Target, biotin carboxyl carrier protein of acetyl-CoA carboxylase (bacterial): MGQTAAGAAPPDTTGVSAPGGPAPMQQAAGTNGGFDVLAPMVGTFYAAPSPGAPPFVAVGQRVAEGDVLCILEAMKLMNEVASEVSGVIRAVLVTDGSAVEYGQPLFVIDLNSA
Starting nanobody, numbered straight along the chain: DVQLQESGGGLVQAGGSLRLSCAASGSTSRFIYMGWWRQAPGKEREFVARIIDGVDIGLADSVKGRFTISIDSAENTLALQMNRLKPEDTAVYYCFANDGDPYWGQGTQVTVSS

Folding the sequences together gives this model.
């Protein structure tokens, strides 16, 4: 389970266990500090906690470990996806309300910004 | 109406090499995130490699040192050079690109015989 992508030094981050919903399947940082948040399950992506509410995060926003990034809805259950790292949201890779595949990238978090 | 088309798959002996290509059509959009995923029969789709903004490379641990991801800016194509192929690399390989919205290719089969 889980995938790592980090040149010759593959750190294992699958042990991060903060509660708040299913843990995202995350990759090791890329060569320029990008850390990918991958979908831990198939479901429907929601960027906000409810219709009409502001999104959990936006590009350029700092997040900390444990911060909720989105909800994945499956089988009528809403599952929060939380960050396992601190950094700045570099990209949001899914349109609100869209279906996602297992392992699909949802966000890129820039670990170099600080 | 962005379309991604993979090419370069096929049957190869263990220890051999293949080069996959992914061409995008139907848009002038700039892709900020491009990569390769693969899916073996009976398994979940798994991350292989990605490049962000043309510079930030991430590789799955299982392929580092063997696979290289690149973008050919002259041809605006994503490439995956796969060396020292193993039977475990047998899968359908999917191109993924994101310009704010996600796009998946239809996949190209790679089969590595022992």
């Amino acid at each position: 389970m889980g995938q790592t992508a980090a040149g010759a030094a593959p750190p294992d981050t699958t042990g991060v266990s903060a509660p708040g919903g299913p843990a995202p399947m995350q990759q090791a940082a890329g060569t320029n500090g990008g850390f990918d948040v991958l979908a831990p399950m198939v479901g429907t992506f929601y960027a906000a906690p409810s219709p009409g509410a502001p999104p959990f995060v936006a590009v350029g926003q700092r997040v900390a470990e444990g911060d909720v990034l989105c909800i994945l809805e499956a089988m009528k259950l809403m599952n929060e996806v939380a960050s396992e790292v601190s950094g700045v949201i570099r990209a949001v890779l899914v349109t609100d309300g869209s279906a996602v595949e297992y392992g699909q990238p949802l966000f890129v978090i820039d670990l170099n910004s600080a | 109406d962005v379309q991604l088309q993979e090419s370069g798959g096929g049957l190869v002996q263990a220890g051999g090499s293949l080069r996959l290509s992914c061409a995008a059509s139907g848009s002038t959009s700039r892709f900020i995130y491009m990569g390769w995923w693969r899916q073996a029969p009976g398994k979940e789709r798994e991350f292989v490699a990605r490049i962000i903004d043309g510079v930030d490379i991430g590789l799955a641990d299982s392929v580092k040192g063997r696979f290289t991801i690149s973008i050919d800016s002259a041809e605006n194509t994503l490439a995956l050079q796969m060396n020292r192929l193993k039977p475990e690399d047998t899968a359908v390989y999917y191109c993924f690109a994101n310009d704010g919205d996600p796009y998946w290719g239809q996949g190209t089969q790679v089969t590595v015989s022992s």

Nothing here was measured: the structures are computed, and each effect reported is read from how a structure prediction model scored the interface.

### Trial 1: F96→Q

F96 sits in CDR3, the third binding loop, where its aromatic ring rested against the target's P105. This edit put a polar glutamine in its place.

The result was a large predicted loss, and the starting design stayed on as the template. The model no longer settled on a believable placement for the nanobody, so there are no new contacts to read. A likely reason is that glutamine's polar amide is a poor substitute for an aromatic ring against a proline.

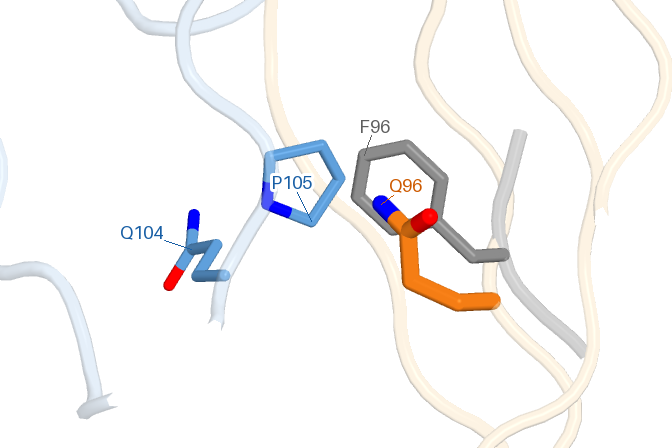
Close-up of F96→Q, with the old side chain in gray, the new one in orange and the target's Q104 and P105 in blue. Here and below, any dashes link polar atoms that lie close in one sampled model; some don't hold up in repeat predictions, and the text doesn't count them.

### Trial 2: R50→T and F96→Q

Two edits went in together. R50, in CDR2, formed a salt bridge with the target's D36, and its side chain also hydrogen-bonded to the backbone of G34. F96 again started out against P105.

The pair took a large predicted loss, so the template was unchanged. Once more no trustworthy placement came out. Threonine is short and uncharged and cannot form a salt bridge with D36, but F96→Q had already done this much damage alone, so the trial can't say what R50→T contributed.

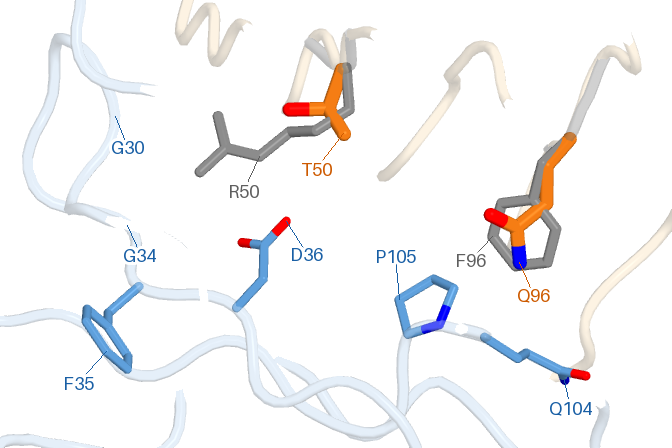
Close-up of R50→T and F96→Q, laid onto the earlier design's pose, with the target's G30, G34, F35, D36, Q104 and P105.

### Trial 3: V55→T and P102→A

V55, in CDR2, held the target's T31 through a hydrogen bond from its own backbone. P102, in CDR3, lay loosely beside L93, V94, T95 and Q104 of the target. Both were changed at once.

This brought a predicted gain, and the double edit became the new template. T55 kept the backbone bond to T31, while A102 stayed only in loose reach of L93 and Q104. Those contacts don't explain the improvement, and the two edits can't be separated here.

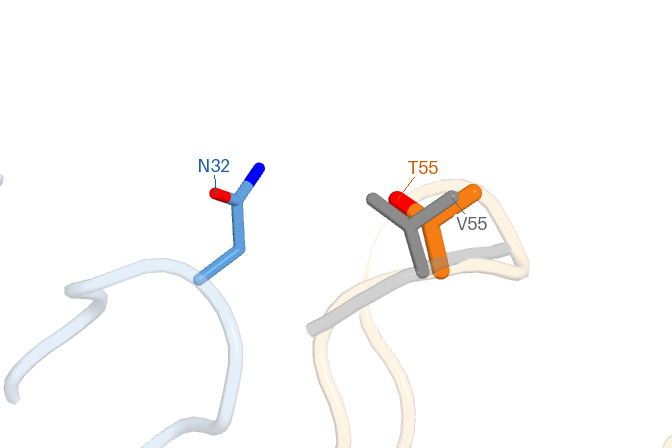
Close-up of V55→T, with the target's N32.

### Trial 4: D56→S and I57→L

These neighbors both sit in CDR2. D56 touched the target's G30 and N32, used its side chain to hydrogen-bond to the backbone of T31, N32 and G34, and formed a salt bridge with R90. I57 was bonded to T31 through its own backbone.

The model predicted a large loss, and the template stood. S56 was left with only a light contact to N32, and L57 with light contacts to T31 and N32. Nearby, R50 lost its bond to G34 and T55 its bond to T31. Serine is shorter than aspartate and carries no charge, which probably accounts for part of this, though the share due to I57→L is unknown.

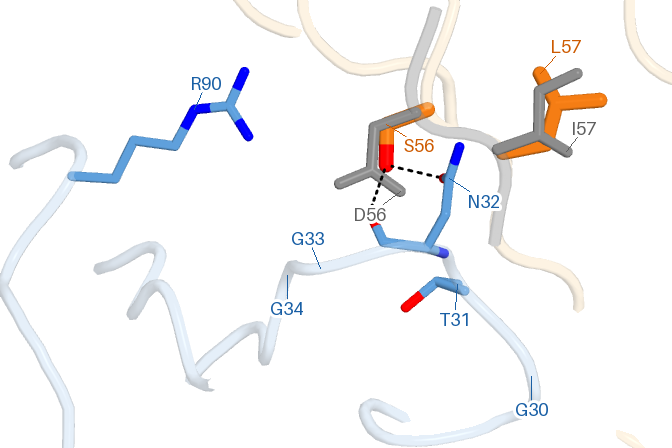
Close-up of D56→S and I57→L, with the target's G30, T31, N32, G33, G34 and R90.

### Trial 5: I52→F

I52, another CDR2 residue, made a greasy contact with the target's V108. Phenylalanine is also nonpolar, but larger and aromatic.

Here there was a predicted gain, and F52 was carried forward in the template. The new ring lay against R90 and A91 as well as V108, and G100 of the nanobody picked up a backbone hydrogen bond to T95. In exchange, R50 lost its packing against D36, and D56 lost its salt bridge with R90. The wider nonpolar contact is the likeliest source of the benefit.

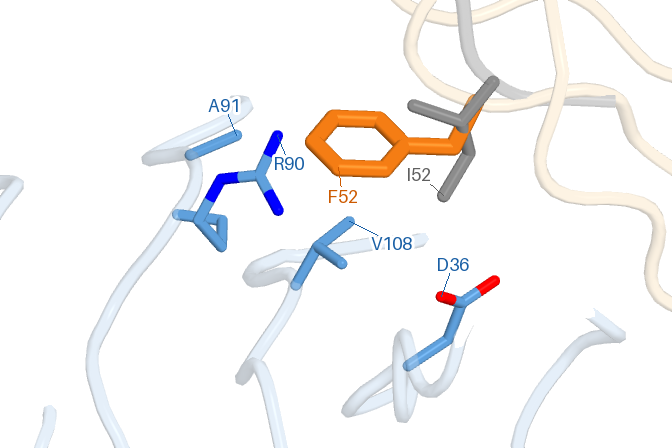
Close-up of I52→F, with the target's D36, R90, A91 and V108.

### Trial 6: N98→H

N98 is in CDR3. Its side chain hydrogen-bonded to the backbone of the target's L93 and also rested against that residue. The edit brought in histidine, which is bulkier but still polar.

The prediction hardly moved, so N98 stayed in the template. H98 reproduced both contacts with L93, which may be why little changed, even though G100 and D101 each lost a hydrogen bond to T95.

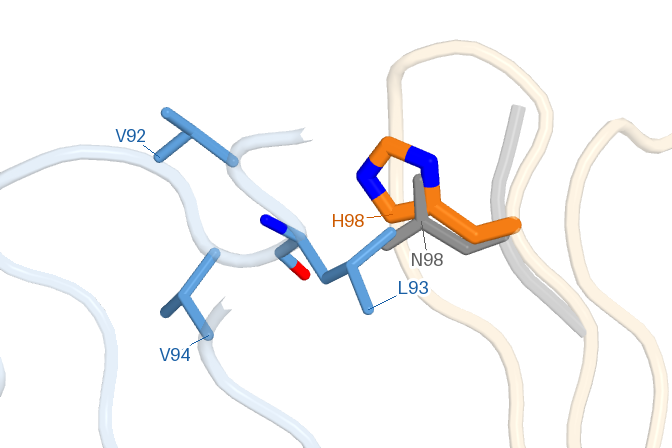
Close-up of N98→H, with the target's V92, L93 and V94.

### Trial 7: F52→L

This trial returned to position 52, where the template's phenylalanine covered R90, A91 and V108. Leucine is nonpolar too, but smaller and without a ring.

It gave a predicted loss, and F52 was kept. L52 still met R90 and V108 but let go of A91. The salt bridge between D56 and R90 came back, evidently without making up the difference. The smaller side chain probably covers too little of this patch.

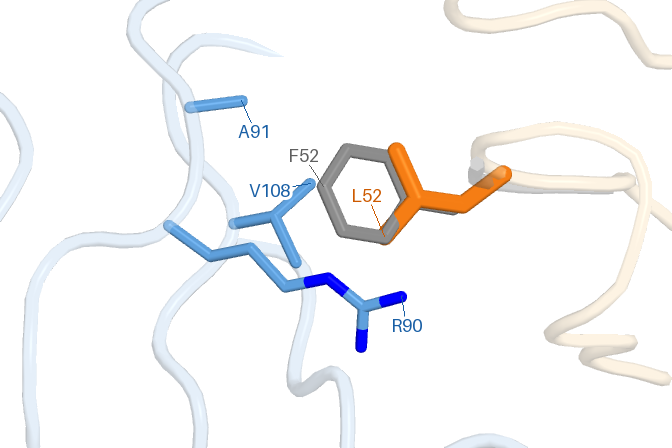
Close-up of F52→L, with the target's R90, A91 and V108.

### Trial 8: F52→V and G100→H

Valine, smaller again, replaced F52 and its contacts with R90, A91 and V108. At the same time histidine replaced G100, a CDR3 residue with a backbone hydrogen bond to the target's T95.

Together they caused a large predicted loss, leaving the template as it was. V52 reached only V108. H100 kept the bond to T95, and D56 regained its salt bridge with R90. The shrunken contact at 52 fits the previous trial, but how much of the damage came from G100→H can't be told.

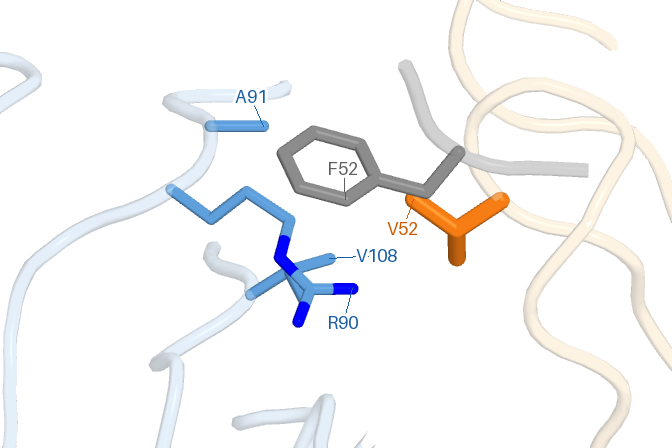
Close-up of F52→V, with the target's R90, A91 and V108.

### Trial 9: F96→I

In the current template F96 lay against both Q104 and P105 of the target. Isoleucine keeps the nonpolar character but gives up the aromatic ring.

A predicted loss followed, less severe than the one seen with glutamine, and F96 remained. I96 still touched P105 but no longer Q104. Being greasy seems to help at this position without being enough; the ring's size or aromatic character probably matters too.

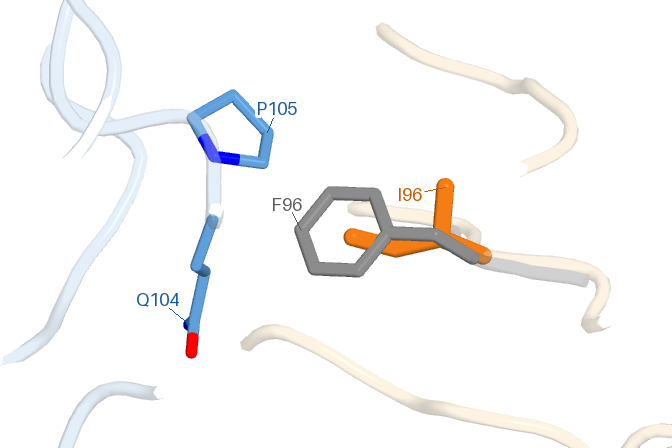
Close-up of F96→I, with the target's Q104 and P105.

### Trial 10: N98→S

Back at position 98, the template's asparagine hydrogen-bonded to the backbone of L93 and rested against it. Serine is smaller but still has a polar group to offer.

The outcome was a predicted gain, and S98 entered the template. It kept both contacts with L93. The nanobody's placement also shifted, and G100 now paired backbone to backbone with V94 and T95 of the target. Perhaps the smaller side chain let the loop settle closer, though the contacts don't prove it.

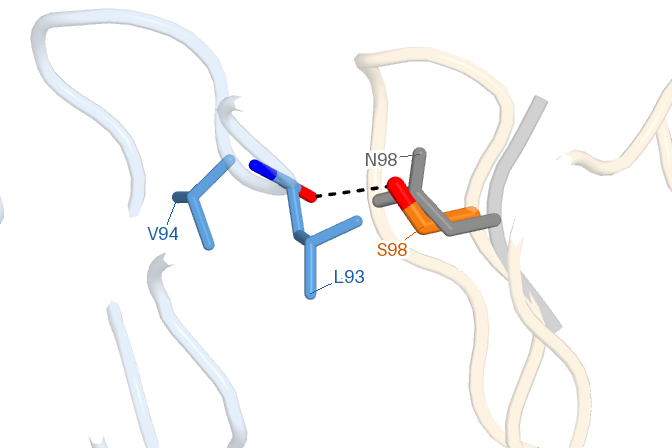
Close-up of N98→S, with the target's L93 and V94.

### Trial 11: F96→W

Position 96 now received the largest aromatic side chain, replacing a phenylalanine that touched Q104 and P105.

The change cost the design a predicted loss, and the template kept F96. W96 actually touched more of the target, adding L93 to Q104 and P105, but G100 lost its backbone bond to V94. Tryptophan may simply be too bulky here, disturbing the neighboring loop.

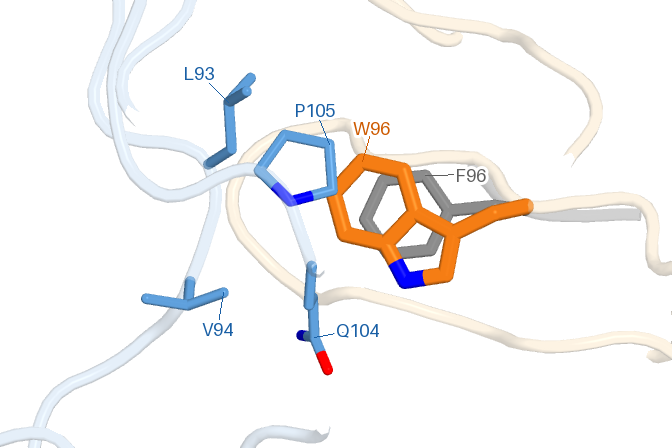
Close-up of F96→W, with the target's L93, V94, Q104 and P105.

### Trial 12: S98→G

S98 held the backbone of L93 through its side chain. Glycine has no side chain to do that job.

A predicted loss came out, so S98 was retained. G98 kept only a faint contact with L93, and G100's backbone bond to V94 disappeared as well. The missing hydroxyl is the probable cause.

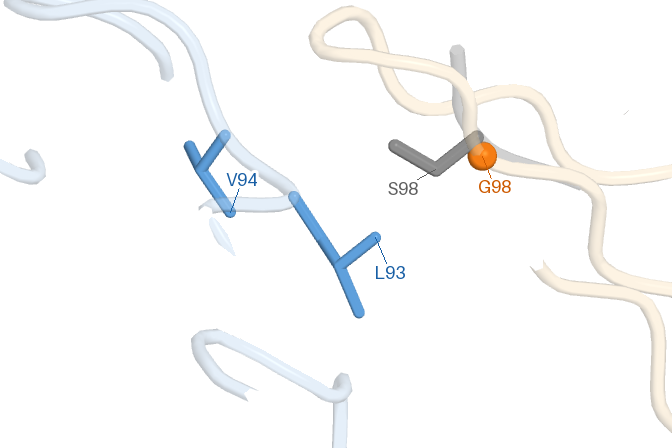
Close-up of S98→G, with the target's L93 and V94.

### Trial 13: T55→I

By this point T55 had two links to the target: its backbone bonded to T31, and its side chain to N32. Isoleucine cannot make the second.

There was no real predicted change, and T55 stayed. I55 kept the backbone bond and lost the one to N32, which suggests that the side-chain bond adds little.

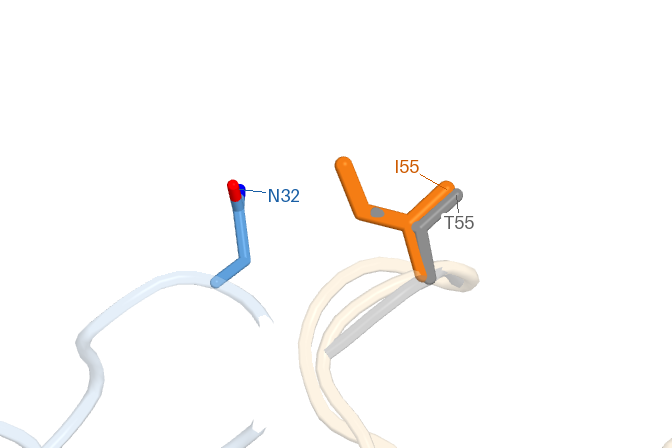
Close-up of T55→I, with the target's N32.

### Trial 14: D53→L

D53, in CDR2, formed a salt bridge with the target's R90. Leucine removes the charge.

The predicted effect was essentially nil, and the template kept D53. L53 merely brushed R90, while the nanobody's I32 came to rest against L93. Either the salt bridge was worth little, or the new contact offset its loss.

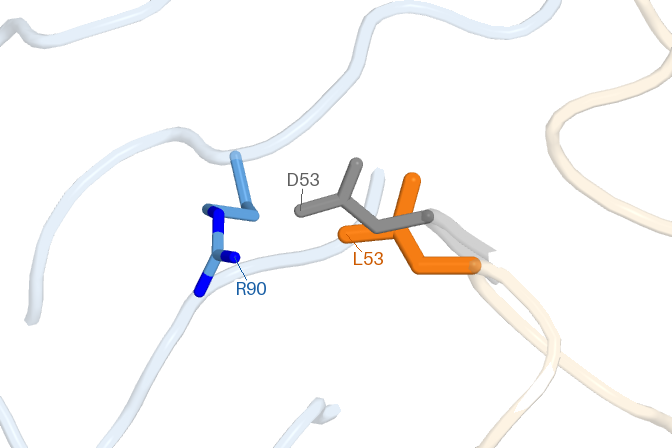
Close-up of D53→L, with the target's R90.

### Trial 15: G58→S

G58 lies at the edge of the contact in CDR2, only just meeting the target's G30. Serine adds a small polar side chain.

The prediction stayed level, and G58 remained. S58 came near A28 as well as G30, but only lightly, so there was little new contact to count.

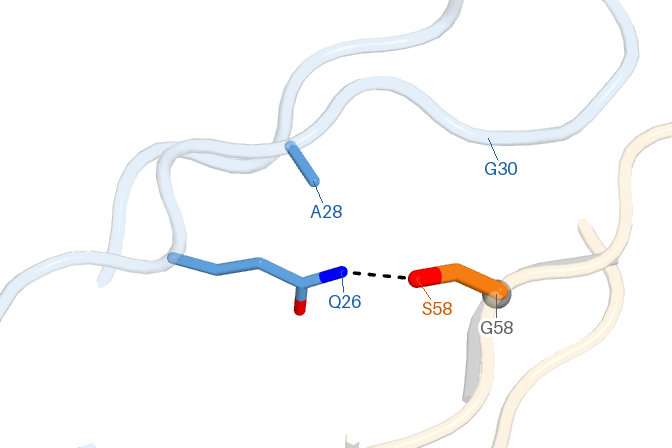
Close-up of G58→S, with the target's Q26, A28 and G30.

### Trial 16: T55→N

This edit tested a second polar side chain at position 55, where T55 was bonded to T31 and N32.

Again the model saw no meaningful difference, and T55 stayed. N55 lost both hydrogen bonds and kept only slight contacts with the same two residues. As with isoleucine, the interface seems to tolerate the change.

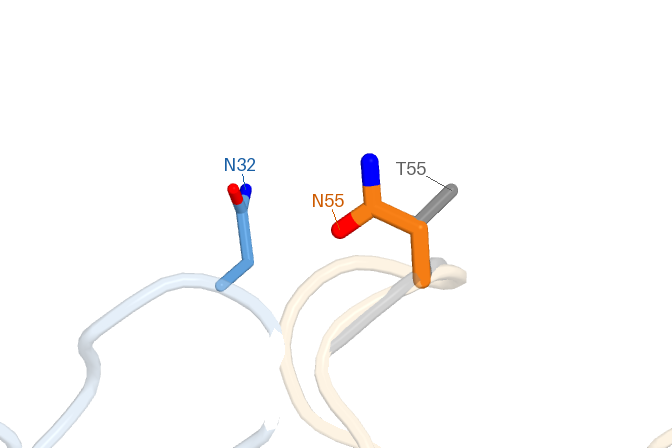
Close-up of T55→N, with the target's N32.

### Trial 17: G58→L

Leucine offered position 58 far more nonpolar surface than the glycine, which only grazed G30.

Predicted binding was unmoved, and the template was too. L58 did lie against A28 and G30, but the added contact brought no visible benefit, perhaps because this edge matters little.

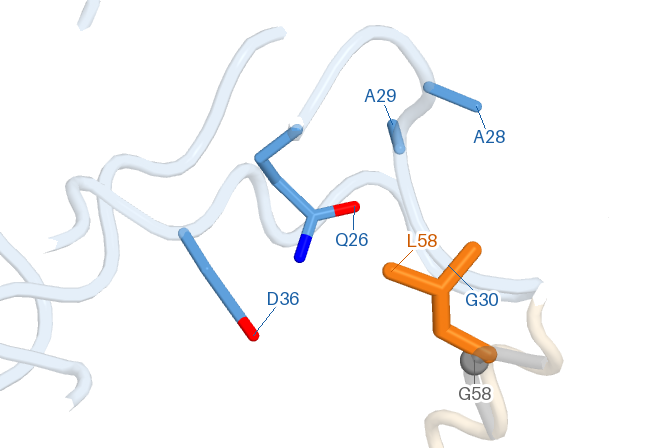
Close-up of G58→L, with the target's Q26, A28, A29, G30 and D36.

### Trial 18: R50→Q

This time R50 was changed alone. In the template it paired with D36 in a salt bridge and hydrogen-bonded to the backbone of G34. Glutamine is polar but uncharged.

The result was a large predicted loss, with no dependable placement of the nanobody, and R50 was kept. Losing the positive charge opposite D36 is the likely reason.

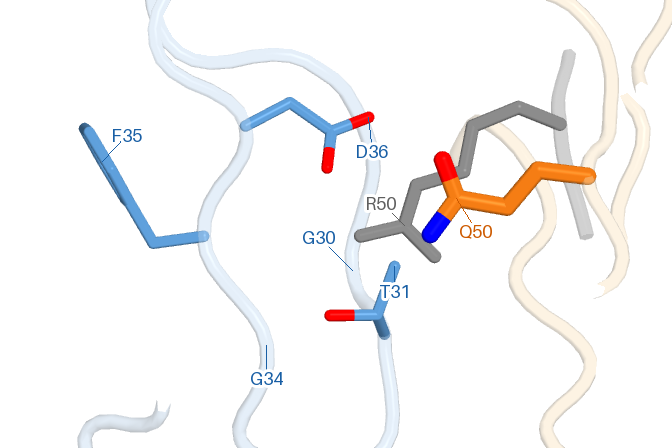
Close-up of R50→Q, with the target's G30, T31, G34, F35 and D36.

### Where the design ended up

The best design was the template set in trial 10, which carries I52→F, V55→T, N98→S and P102→A. It shows a large predicted gain over the start.

Final nanobody: DVQLQESGGGLVQAGGSLRLSCAASGSTSRFIYMGWWRQAPGKEREFVARIFDGTDIGLADSVKGRFTISIDSAENTLALQMNRLKPEDTAVYYCFASDGDAYWGQGTQVTVSS

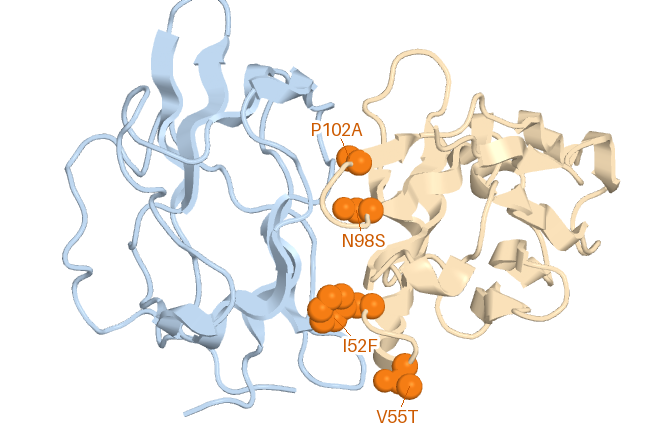
The whole final complex, with the target in pale blue, the nanobody in pale orange and the side chains that differ from the start as orange spheres.

### What this target wants from a binder

The predictions favor a positive charge at position 50, facing the target's D36. Arginine also reaches the backbone of G34, and glutamine alone was enough to undo the predicted complex. Keeping D56 and I57 looks wise too, since they hold the G30–G34 stretch together, but they were only changed as a pair, so their separate worth is open.

Position 52 favors a large aromatic side chain over R90, A91 and V108. Phenylalanine did better than isoleucine or leucine; valine also fared badly, though G100→H came with it. Position 96 favors phenylalanine specifically, against Q104 and P105: glutamine was worst, and isoleucine and tryptophan both fell short.

At position 98, a small side chain that can hydrogen-bond to the backbone of L93 suits best. Serine beat asparagine, histidine merely matched asparagine, and glycine gave up serine's advantage.

Positions 53, 55 and 58 look forgiving in the final template, so they are reasonable places to change for other purposes. The gain from V55→T with P102→A remains unassigned. Y33 and W37 also make contacts, with D36 and P105 among others, but neither was varied, so their importance is untested.

What the predictions advise against is removing the charge at 50, shrinking the side chain at 52, or putting a polar or oversized one at 96. They also warn against counting contacts alone: tryptophan at 96 and leucine at 58 both touched more of the target without any predicted benefit.